Client: My target is a CheY-like response regulator receiver domain protein from Methanomicrobiales. Its sequence is MAYRILLMDDEPAICEITGILLKKLGYDPTIAVTGEEALAEYKKGRENGNPYDVIILDLTIPGGMGGREVISIIRESDPDVKVLVSSGDLSDPAIISYADYGFSGVLAKPYNKVGLDQAIKSVLSS

The starting minibinder is GKKRRRRRILAWMIELLQDYLDDILEQQEDPEIVREVVKTEDDLKIIERVVRRGDDEELRRLEWEFRRILRRIRRILRRERRRRKRR

Modelled complex:
């Protein structure tokens, strides 16, 4: 069975192409384009006994709930799920001090297939 | 702004697709898949030029072309995965 990956990003091109890369790498991706959608998918997986193995959260969703808000909610009841925060702004405190925010690691934009796979494998092995 | 950020995202995504297609060409022997990949790479080169240097009208048309290319790449991925399972 393939590792289940939940990707939250509101940019259509990122969702489509990262989804293609994840499938090529042998993962099972699900896309959420809002923080609310990501939380609903996360909760559904837990309730159904089929949780996501890694969650990838875009740090900023314009006009909505971004990665910092989503991780805060997840960590209220789940200290263990592996969560990558993704951003092109590597100077943001949520990236520099990601562990303090509850993230398990960073997926820096721009990423490629190798970087994506390495980030996922790194948090799966920790 | 928004247009500059969109161009950077598109340029990044095009590079990812080019790298992915190059990987397929290095590993794939099926001439049907190879032909599709080469055609897709040629189309991506045209799109890359528009992302870097095109005016707003050319960029508007790009969205339709980009969707077409993504559909073709998904078809290539499905065929590659089916052929690996058969081997």
């Amino acid at each position: 069975m393939a590792y289940r990956i939940l990707l939250m990003d509101d940019e259509p091109a990122i969702c489509e192409i990262t989804g293609i890369l994840l499938k090529k790498l042998g993962y099972d991706p699900t896309i959420a384009v809002t923080g609310e959608e990501a939380l609903a998918e996360y909760k559904k997986g837990r309730e159904n006994g089929n949780p996501y193995d890694v969650i990838i959260l875009d740090l900023t969703i314009p006009g909505g709930m971004g990665g910092r808000e989503v991780i805060s909610i997840i960590r209220e009841s789940d200290p263990d799920v592996k969560v990558l925060v993704s951003s092109g702004d590597l100077s943001d405190p949520a990236i520099i001090s990601y562990a303090d925010y509850g993230f398990s690691g960073v997926l820096a934009k721009p990423y490629n297939k190798v970087g994506l796979d390495q980030a996922i494998k790194s948090v799966l092995s920790s | 702004g928004k247009k500059r950020r969109r161009r950077r995202i598109l340029a990044w995504m095009i590079e990812l697709l080019q790298d992915y297609l190059d990987d397929i060409l290095e590993q794939q022997e099926d001439p049907e898949i190879v032909r599709e990949v080469v055609k897709t790479e040629d189309d991506l080169k045209i799109i890359e030029r528009v992302v870097r240097r095109g005016d707003d009208e050319e960029l508007r048309r790009l969205e339709w072309e980009f969707r077409r290319i993504l559909r073709r790449i998904r078809r290539i991925l499905r065929r590659e995965r089916r052929r690996r399972k058969r081997r």

How does it sit on the target?

Consultant: Every structure and every effect on binding discussed here comes from computation rather than experiment. The binder uses its first and third helices. On the first, Trp12 lies against the target's Ile14, Lys109, Pro110 and Tyr111, and hydrogen bonds to the Tyr111 backbone. The binder's Met13, Leu16 and Leu17 gather around target Ile17, while its Tyr20 rests on target Lys24 and its Asp23 pairs with target Lys113.

From the third helix, Phe66 and Leu70 also cover target Ile17, and Arg74 and Glu80 form salt bridges with the target's Glu16 and Lys24, respectively. This design is our first template, meaning the best design so far, against which each variant is compared.

Client: What happens with lysine in place of Arg81, on the binder's third helix?

Consultant: The ranking is about the same, so the template stays. Arg81 only grazes target Lys23, and the lysine makes no lasting contact. Exchanging one positive side chain for another at the rim seems to matter little.

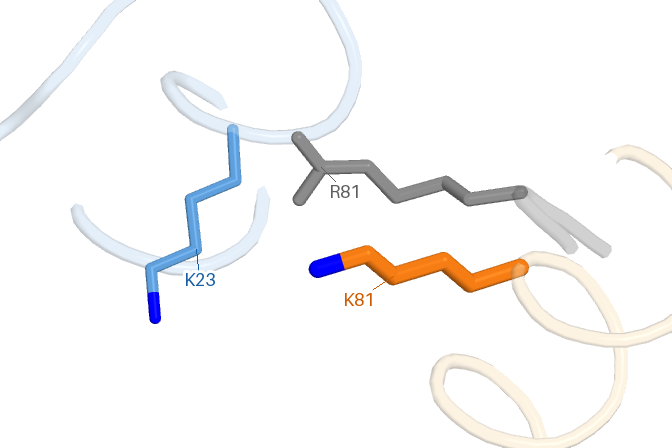
Lysine (orange) in place of the binder's Arg81 (gray), with target Lys23 in blue. Throughout, dashed lines are the polar contacts of just the one model drawn; the text follows the consensus of the predictions, so the two can differ.

Client: And glutamine in place of Met13, on the first helix?

Consultant: Predicted binding is weaker. Methionine lies across the target's Ala13, Ile14 and Ile17, whereas the glutamine variant cannot be placed reliably. Glutamine has a similar length, but its polar amide probably suits this hydrophobic patch less well.

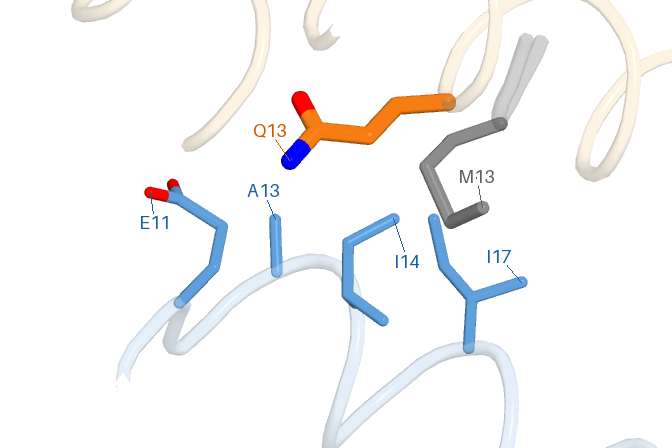
Glutamine in place of Met13, with target Glu11, Ala13, Ile14 and Ile17.

Client: What about proline in place of Leu16?

Consultant: That ranks far worse. Leucine contacts the target's Ile17, Leu21 and Asn112, and with proline no dependable binding arrangement emerges. Proline lacks the backbone NH needed for helical hydrogen bonding, so it may distort the first helix as well as remove packing.

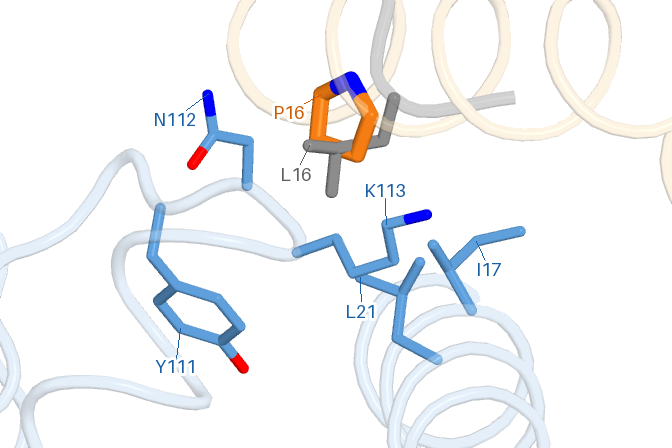
Proline in place of Leu16, with target Ile17, Leu21, Tyr111, Asn112 and Lys113.

Client: How does lysine in place of Ile9 fare?

Consultant: It is predicted to destabilize the complex. Ile9, early in the first helix, only brushes the target's Glu11 and Ile14, yet the variant's placement becomes uncertain. Lysine could in principle pair with that glutamate, but a nonpolar neighbour for target Ile14 may be worth more.

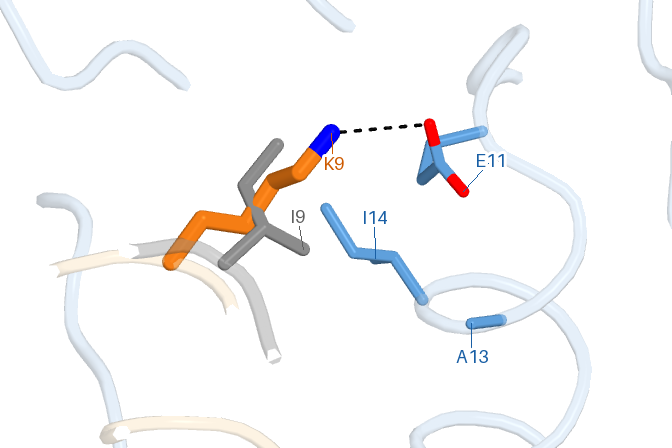
Lysine in place of Ile9, with target Glu11, Ala13 and Ile14.

Client: Suppose there is tyrosine in place of Arg5, together with arginine in place of Tyr20?

Consultant: Predicted binding is much weaker. In the template, Arg5 has no persistent partner and Tyr20 leans on target Lys24; the variant has no trustworthy pose. Arginine beside that lysine could be repelled, but the two edits come together, so neither can be singled out.

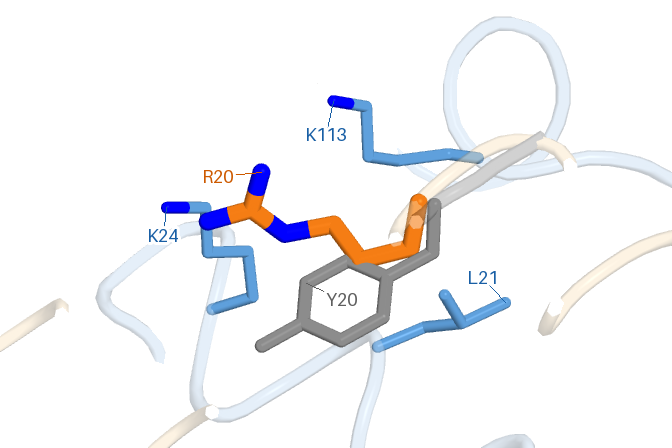
Arginine in place of Tyr20, overlaid on the earlier design's pose, with target Leu21, Lys24 and Lys113.

Client: And tryptophan in place of Tyr20, by itself?

Consultant: It ranks level with the template, so tyrosine stays. Tryptophan keeps the contact with target Lys24 and reaches target Ile20, while the binder's Leu16 loses touch with target Ile17. The gain and loss may offset each other, and either aromatic ring appears acceptable.

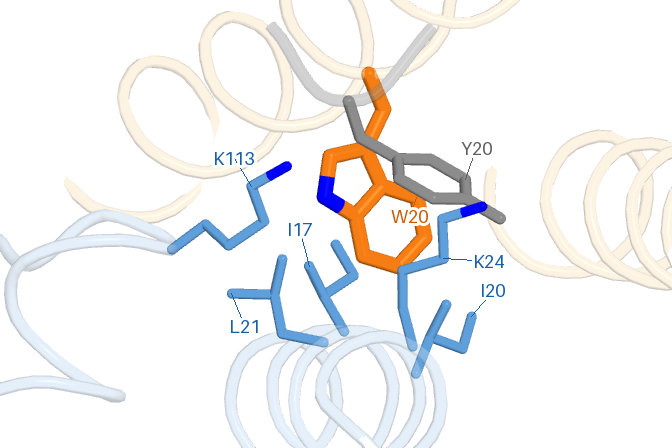
Tryptophan in place of Tyr20, with target Ile17, Ile20, Leu21, Lys24 and Lys113.

Client: What does glutamate in place of Gln27 do, further along the first helix?

Consultant: Predicted binding is stronger, and this variant becomes the template. Glutamine has no stable contact, whereas glutamate forms a salt bridge with target Lys24. The shape hardly changes, so the added negative charge is the likely benefit. Another salt bridge appears between binder Arg6 and target Glu11.

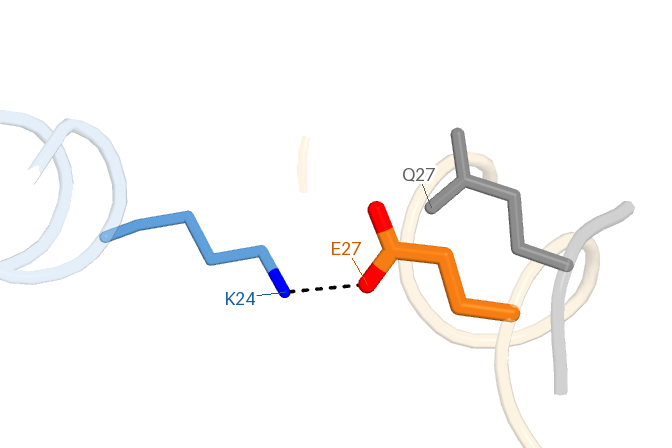
Glutamate in place of Gln27, with target Lys24.

Client: How about histidine in place of Arg5?

Consultant: There is no appreciable change in rank, and the edit is not kept. In this template Arg5 pairs with target Glu11. Histidine gives that up, while binder Ile73 gains a contact with target Ile20. This salt bridge near the end of the helix looks dispensable.

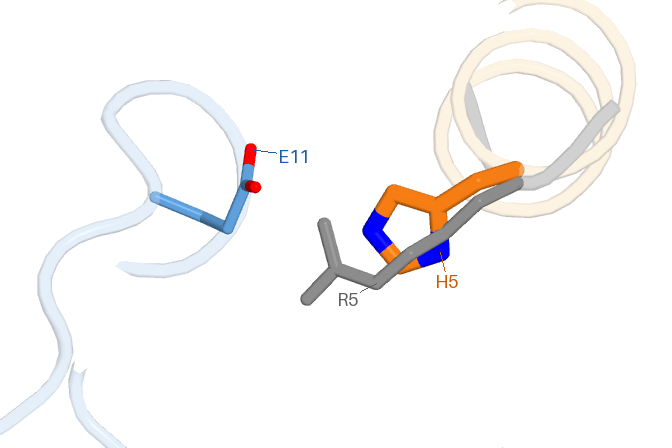
Histidine in place of Arg5, with target Glu11.

Client: And arginine in place of Glu63, on the third helix?

Consultant: Predicted binding is essentially unchanged, so the template stands. Neither side chain engages the target, which may be why reversing the charge is tolerated. The bridge from binder Arg6 to target Glu11 disappears at no evident cost.

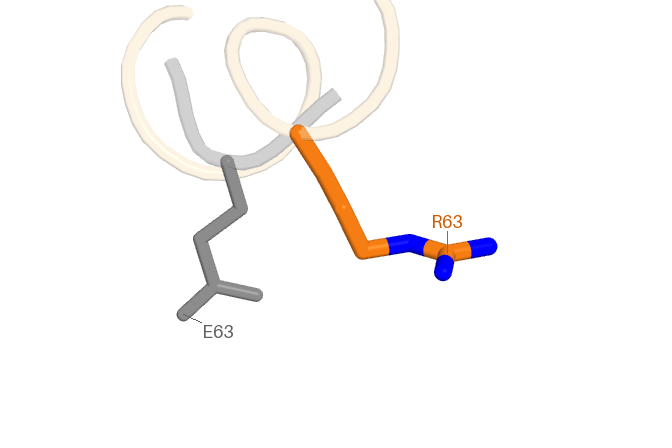
Arginine in place of Glu63, with no target residue near enough to show.

Client: What comes of lysine in place of Leu16?

Consultant: The complex is predicted to be greatly destabilized. Leucine's packing against the target's Ile17, Leu21 and Asn112 gives way to an uncertain pose. Lysine is comfortable in helices, so the likelier problem is burying a charge against a largely hydrophobic surface.

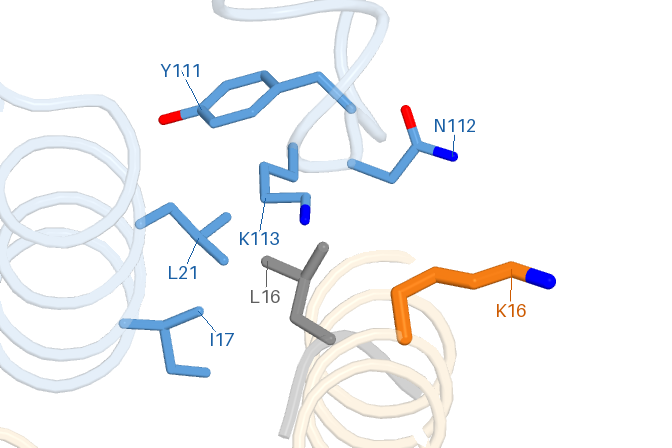
Lysine in place of Leu16, with target Ile17, Leu21, Tyr111, Asn112 and Lys113.

Client: What about methionine in place of Asp23?

Consultant: It ranks better and is carried forward. Aspartate forms a salt bridge with target Lys113, while methionine packs against the target's Lys24, Leu25 and Lys113. Lysines have long hydrocarbon stems, and together with the leucine they plausibly make a good bed for a flexible nonpolar chain.

Neighbouring contacts shift too. Binder Glu15 gains a hydrogen bond to target Asn112, and binder Asp19 gains one to the backbone of target Lys113. Binder Leu16 trades target Leu21 for Tyr111, and binder Arg6 loses its bridge to target Glu11.

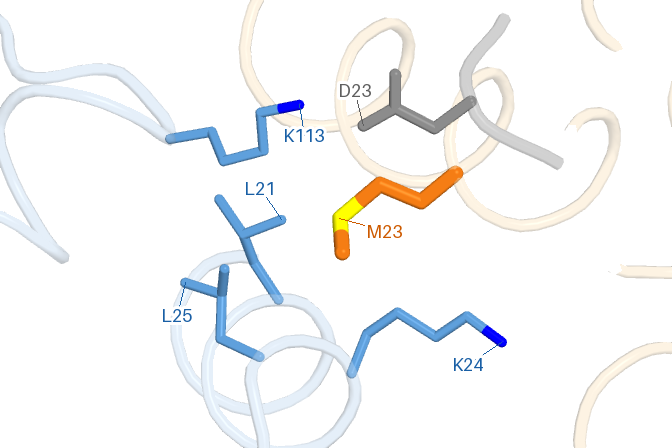
Methionine in place of Asp23, with target Leu21, Lys24, Leu25 and Lys113.

Client: And alanine in place of Leu16?

Consultant: Predicted binding is far weaker. Leucine now touches the target's Ile17, Tyr111 and Asn112, and the alanine variant finds no convincing placement. Since alanine is uncharged and favors helices, this suggests that the position needs leucine's nonpolar bulk, which proline and lysine also fail to reproduce.

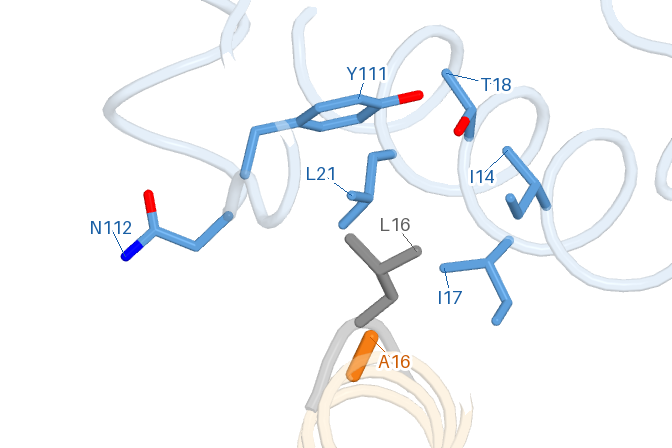
Alanine in place of Leu16, with target Ile14, Ile17, Thr18, Leu21, Tyr111 and Asn112.

Client: How does isoleucine in place of Trp12 compare?

Consultant: It ranks far below the template. Tryptophan spans the target's Ile14 and the loop from Lys109 to Tyr111, and hydrogen bonds to that loop's backbone. With isoleucine the pose is unresolved. Being hydrophobic is apparently not enough, as isoleucine offers neither a broad ring nor a side-chain donor.

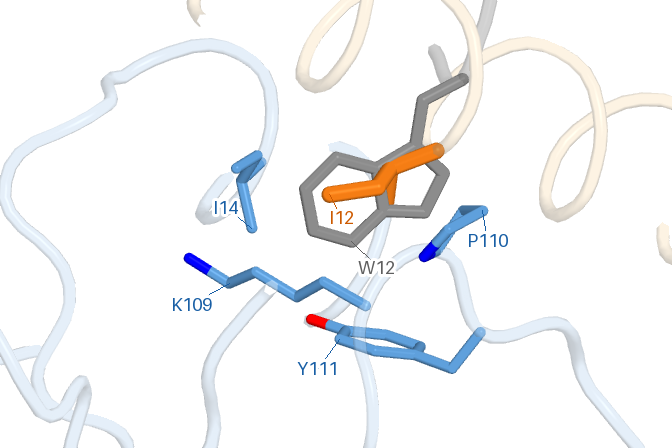
Isoleucine in place of Trp12, with target Ile14, Lys109, Pro110 and Tyr111.

Client: What happens with tryptophan in place of Glu27?

Consultant: This variant ranks much worse. The salt bridge to target Lys24 is lost, and tryptophan finds no regular contact to replace it. That supports a role for the negative charge, although the lost bridge alone may not explain so large a drop.

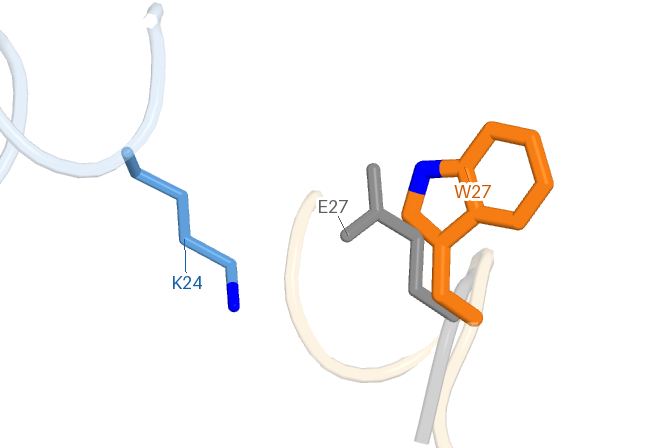
Tryptophan in place of Glu27, with target Lys24.

Client: And leucine in place of Ile9, combined with arginine in place of Glu63?

Consultant: The pair is predicted to stabilize the complex, and both edits enter the template. Leu9 settles against the target's Glu11 and Ile14, which isoleucine only skims, while Arg63 stays out of contact. Elsewhere, binder Met13 loses target Ile14, and binder Arg81 approaches the similarly charged target Lys23.

Leucine branches further from the backbone and may fit better. Arg63 alone makes no difference on an earlier template, which points toward Leu9, but no variant isolates the leucine.

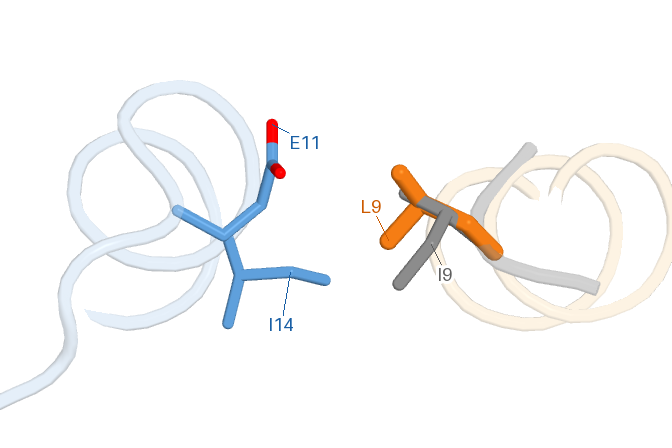
Leucine in place of Ile9, with target Glu11 and Ile14.

Client: What about phenylalanine in place of Trp12?

Consultant: Predicted binding weakens sharply. Phenylalanine still meets the target's Ile14, Lys109, Pro110 and Tyr111, but it lacks the ring NH, and the hydrogen bond to the Tyr111 backbone is gone. Binder Glu15 also lets go of target Asn112, and binder Met23 of target Leu25. Tryptophan's bond and larger ring may help position the whole helix.

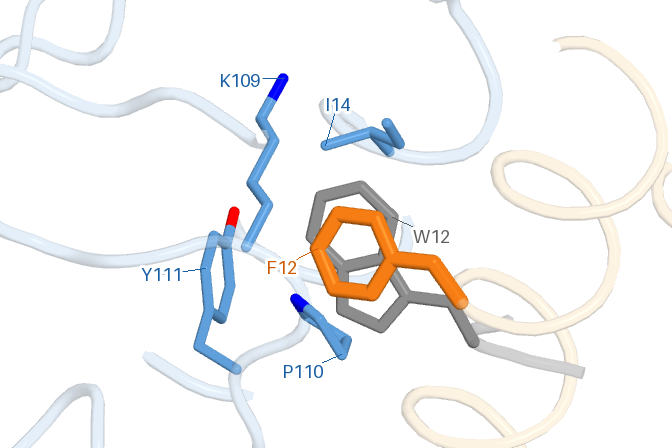
Phenylalanine in place of Trp12, with target Ile14, Lys109, Pro110 and Tyr111.

Client: How does aspartate in place of Leu77 fare, on the third helix?

Consultant: It ranks better and becomes the template. Leucine rests on target Ile20, whereas aspartate has no consistent contact, so the contacts do not explain the gain. An extra negative charge might help an arginine-rich helix near the target's lysines, but that is conjecture.

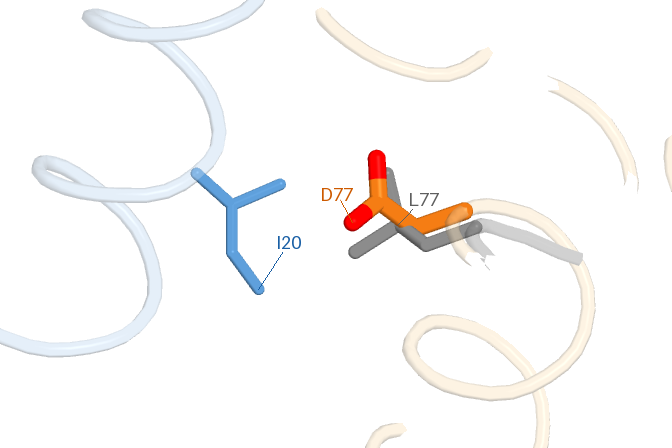
Aspartate in place of Leu77, with target Ile20.

Client: And tyrosine in place of Asp19, on the first helix?

Consultant: A large destabilization is predicted. Tyrosine still touches target Lys113 but loses aspartate's hydrogen bond to its backbone. Binder Glu15 parts from target Asn112, and binder Leu16 from target Tyr111. Meanwhile binder Met13 regains target Ile14, and binder Phe66 and Leu70 reach target Ala13. The bulky ring seems to tip the binder away from the loop, and the new packing does not compensate.

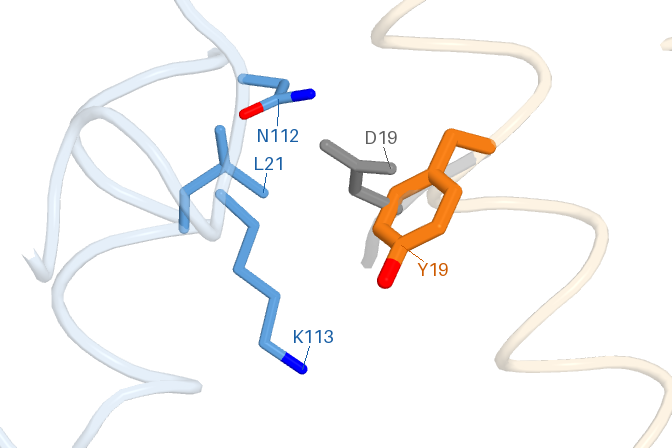
Tyrosine in place of Asp19, with target Leu21, Asn112 and Lys113.

Client: What does alanine in place of Trp12 do?

Consultant: It ranks worse, so tryptophan stays. Alanine makes only glancing contact with the target's Ile14 and Pro110, giving up the broad packing and the bond to target Tyr111. The contacts do not explain why it costs less than isoleucine or phenylalanine do on their earlier templates.

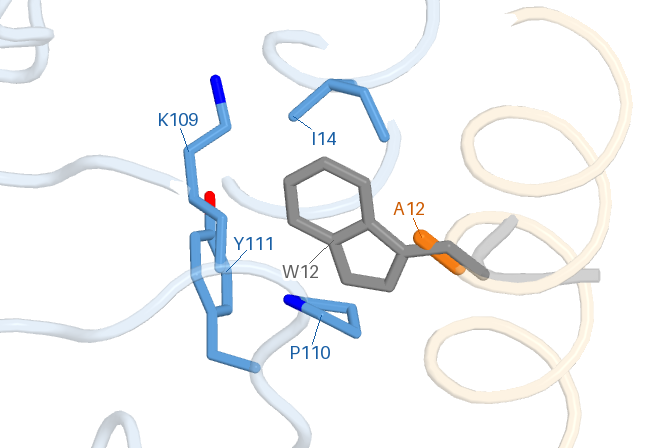
Alanine in place of Trp12, with target Ile14, Lys109, Pro110 and Tyr111.

Client: Which design comes out best overall?

Consultant: The one carrying Leu9, Met23, Glu27, Arg63 and Asp77. It ranks far better than the starting design, and its interface is predicted with confidence. Its sequence is GKKRRRRRLLAWMIELLQDYLDMILEEQEDPEIVREVVKTEDDLKIIERVVRRGDDEELRRLRWEFRRILRRIRRIDRRERRRRKRR

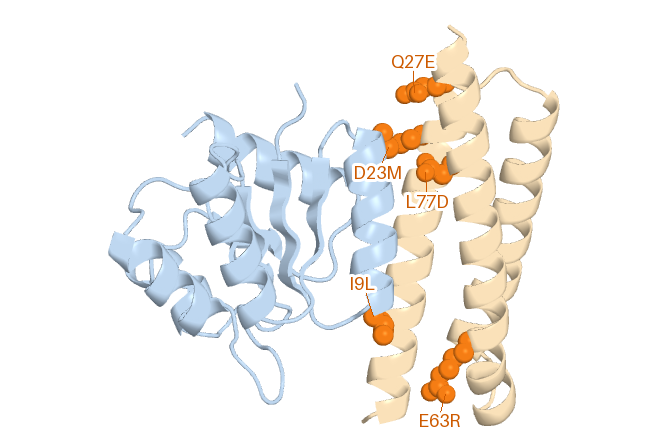
The final complex, with the target in pale blue, the binder in pale orange and the side chains that differ from the start as orange spheres.

Client: So what does this target want from a binder?

Consultant: The predictions favor a helix that lays a nonpolar face over the target's Ile14 and Ile17 and holds on to the neighbouring loop. On the binder, that means tryptophan at position 12, for its packing and its hydrogen bond to the backbone of target Tyr111, and leucine at 16. Methionine at 13 and a nonpolar residue such as leucine at 9 support them. Alongside, the binder's Glu15 and compact Asp19 hydrogen bond to target Asn112 and the backbone of target Lys113.

Around target Lys24, the favored binder residues are an aromatic at 20, methionine at 23 and glutamate at 27, which together suit both the lysine's stem and its charged tip. The third helix adds Leu70 against target Ile17, and salt bridges from Arg74 and Glu80 to the target's Glu16 and Lys24. Aspartate is preferred to leucine at binder position 77, for unclear reasons, while positions 5, 63 and 81 tolerate the single edits tried.

The predictions argue against replacing the binder's Trp12, even with phenylalanine, and against proline, lysine or a small side chain at 16. They also disfavor polar or charged replacements at 9 and 13, and bulky rings in place of the acidic side chains at 19 and 27.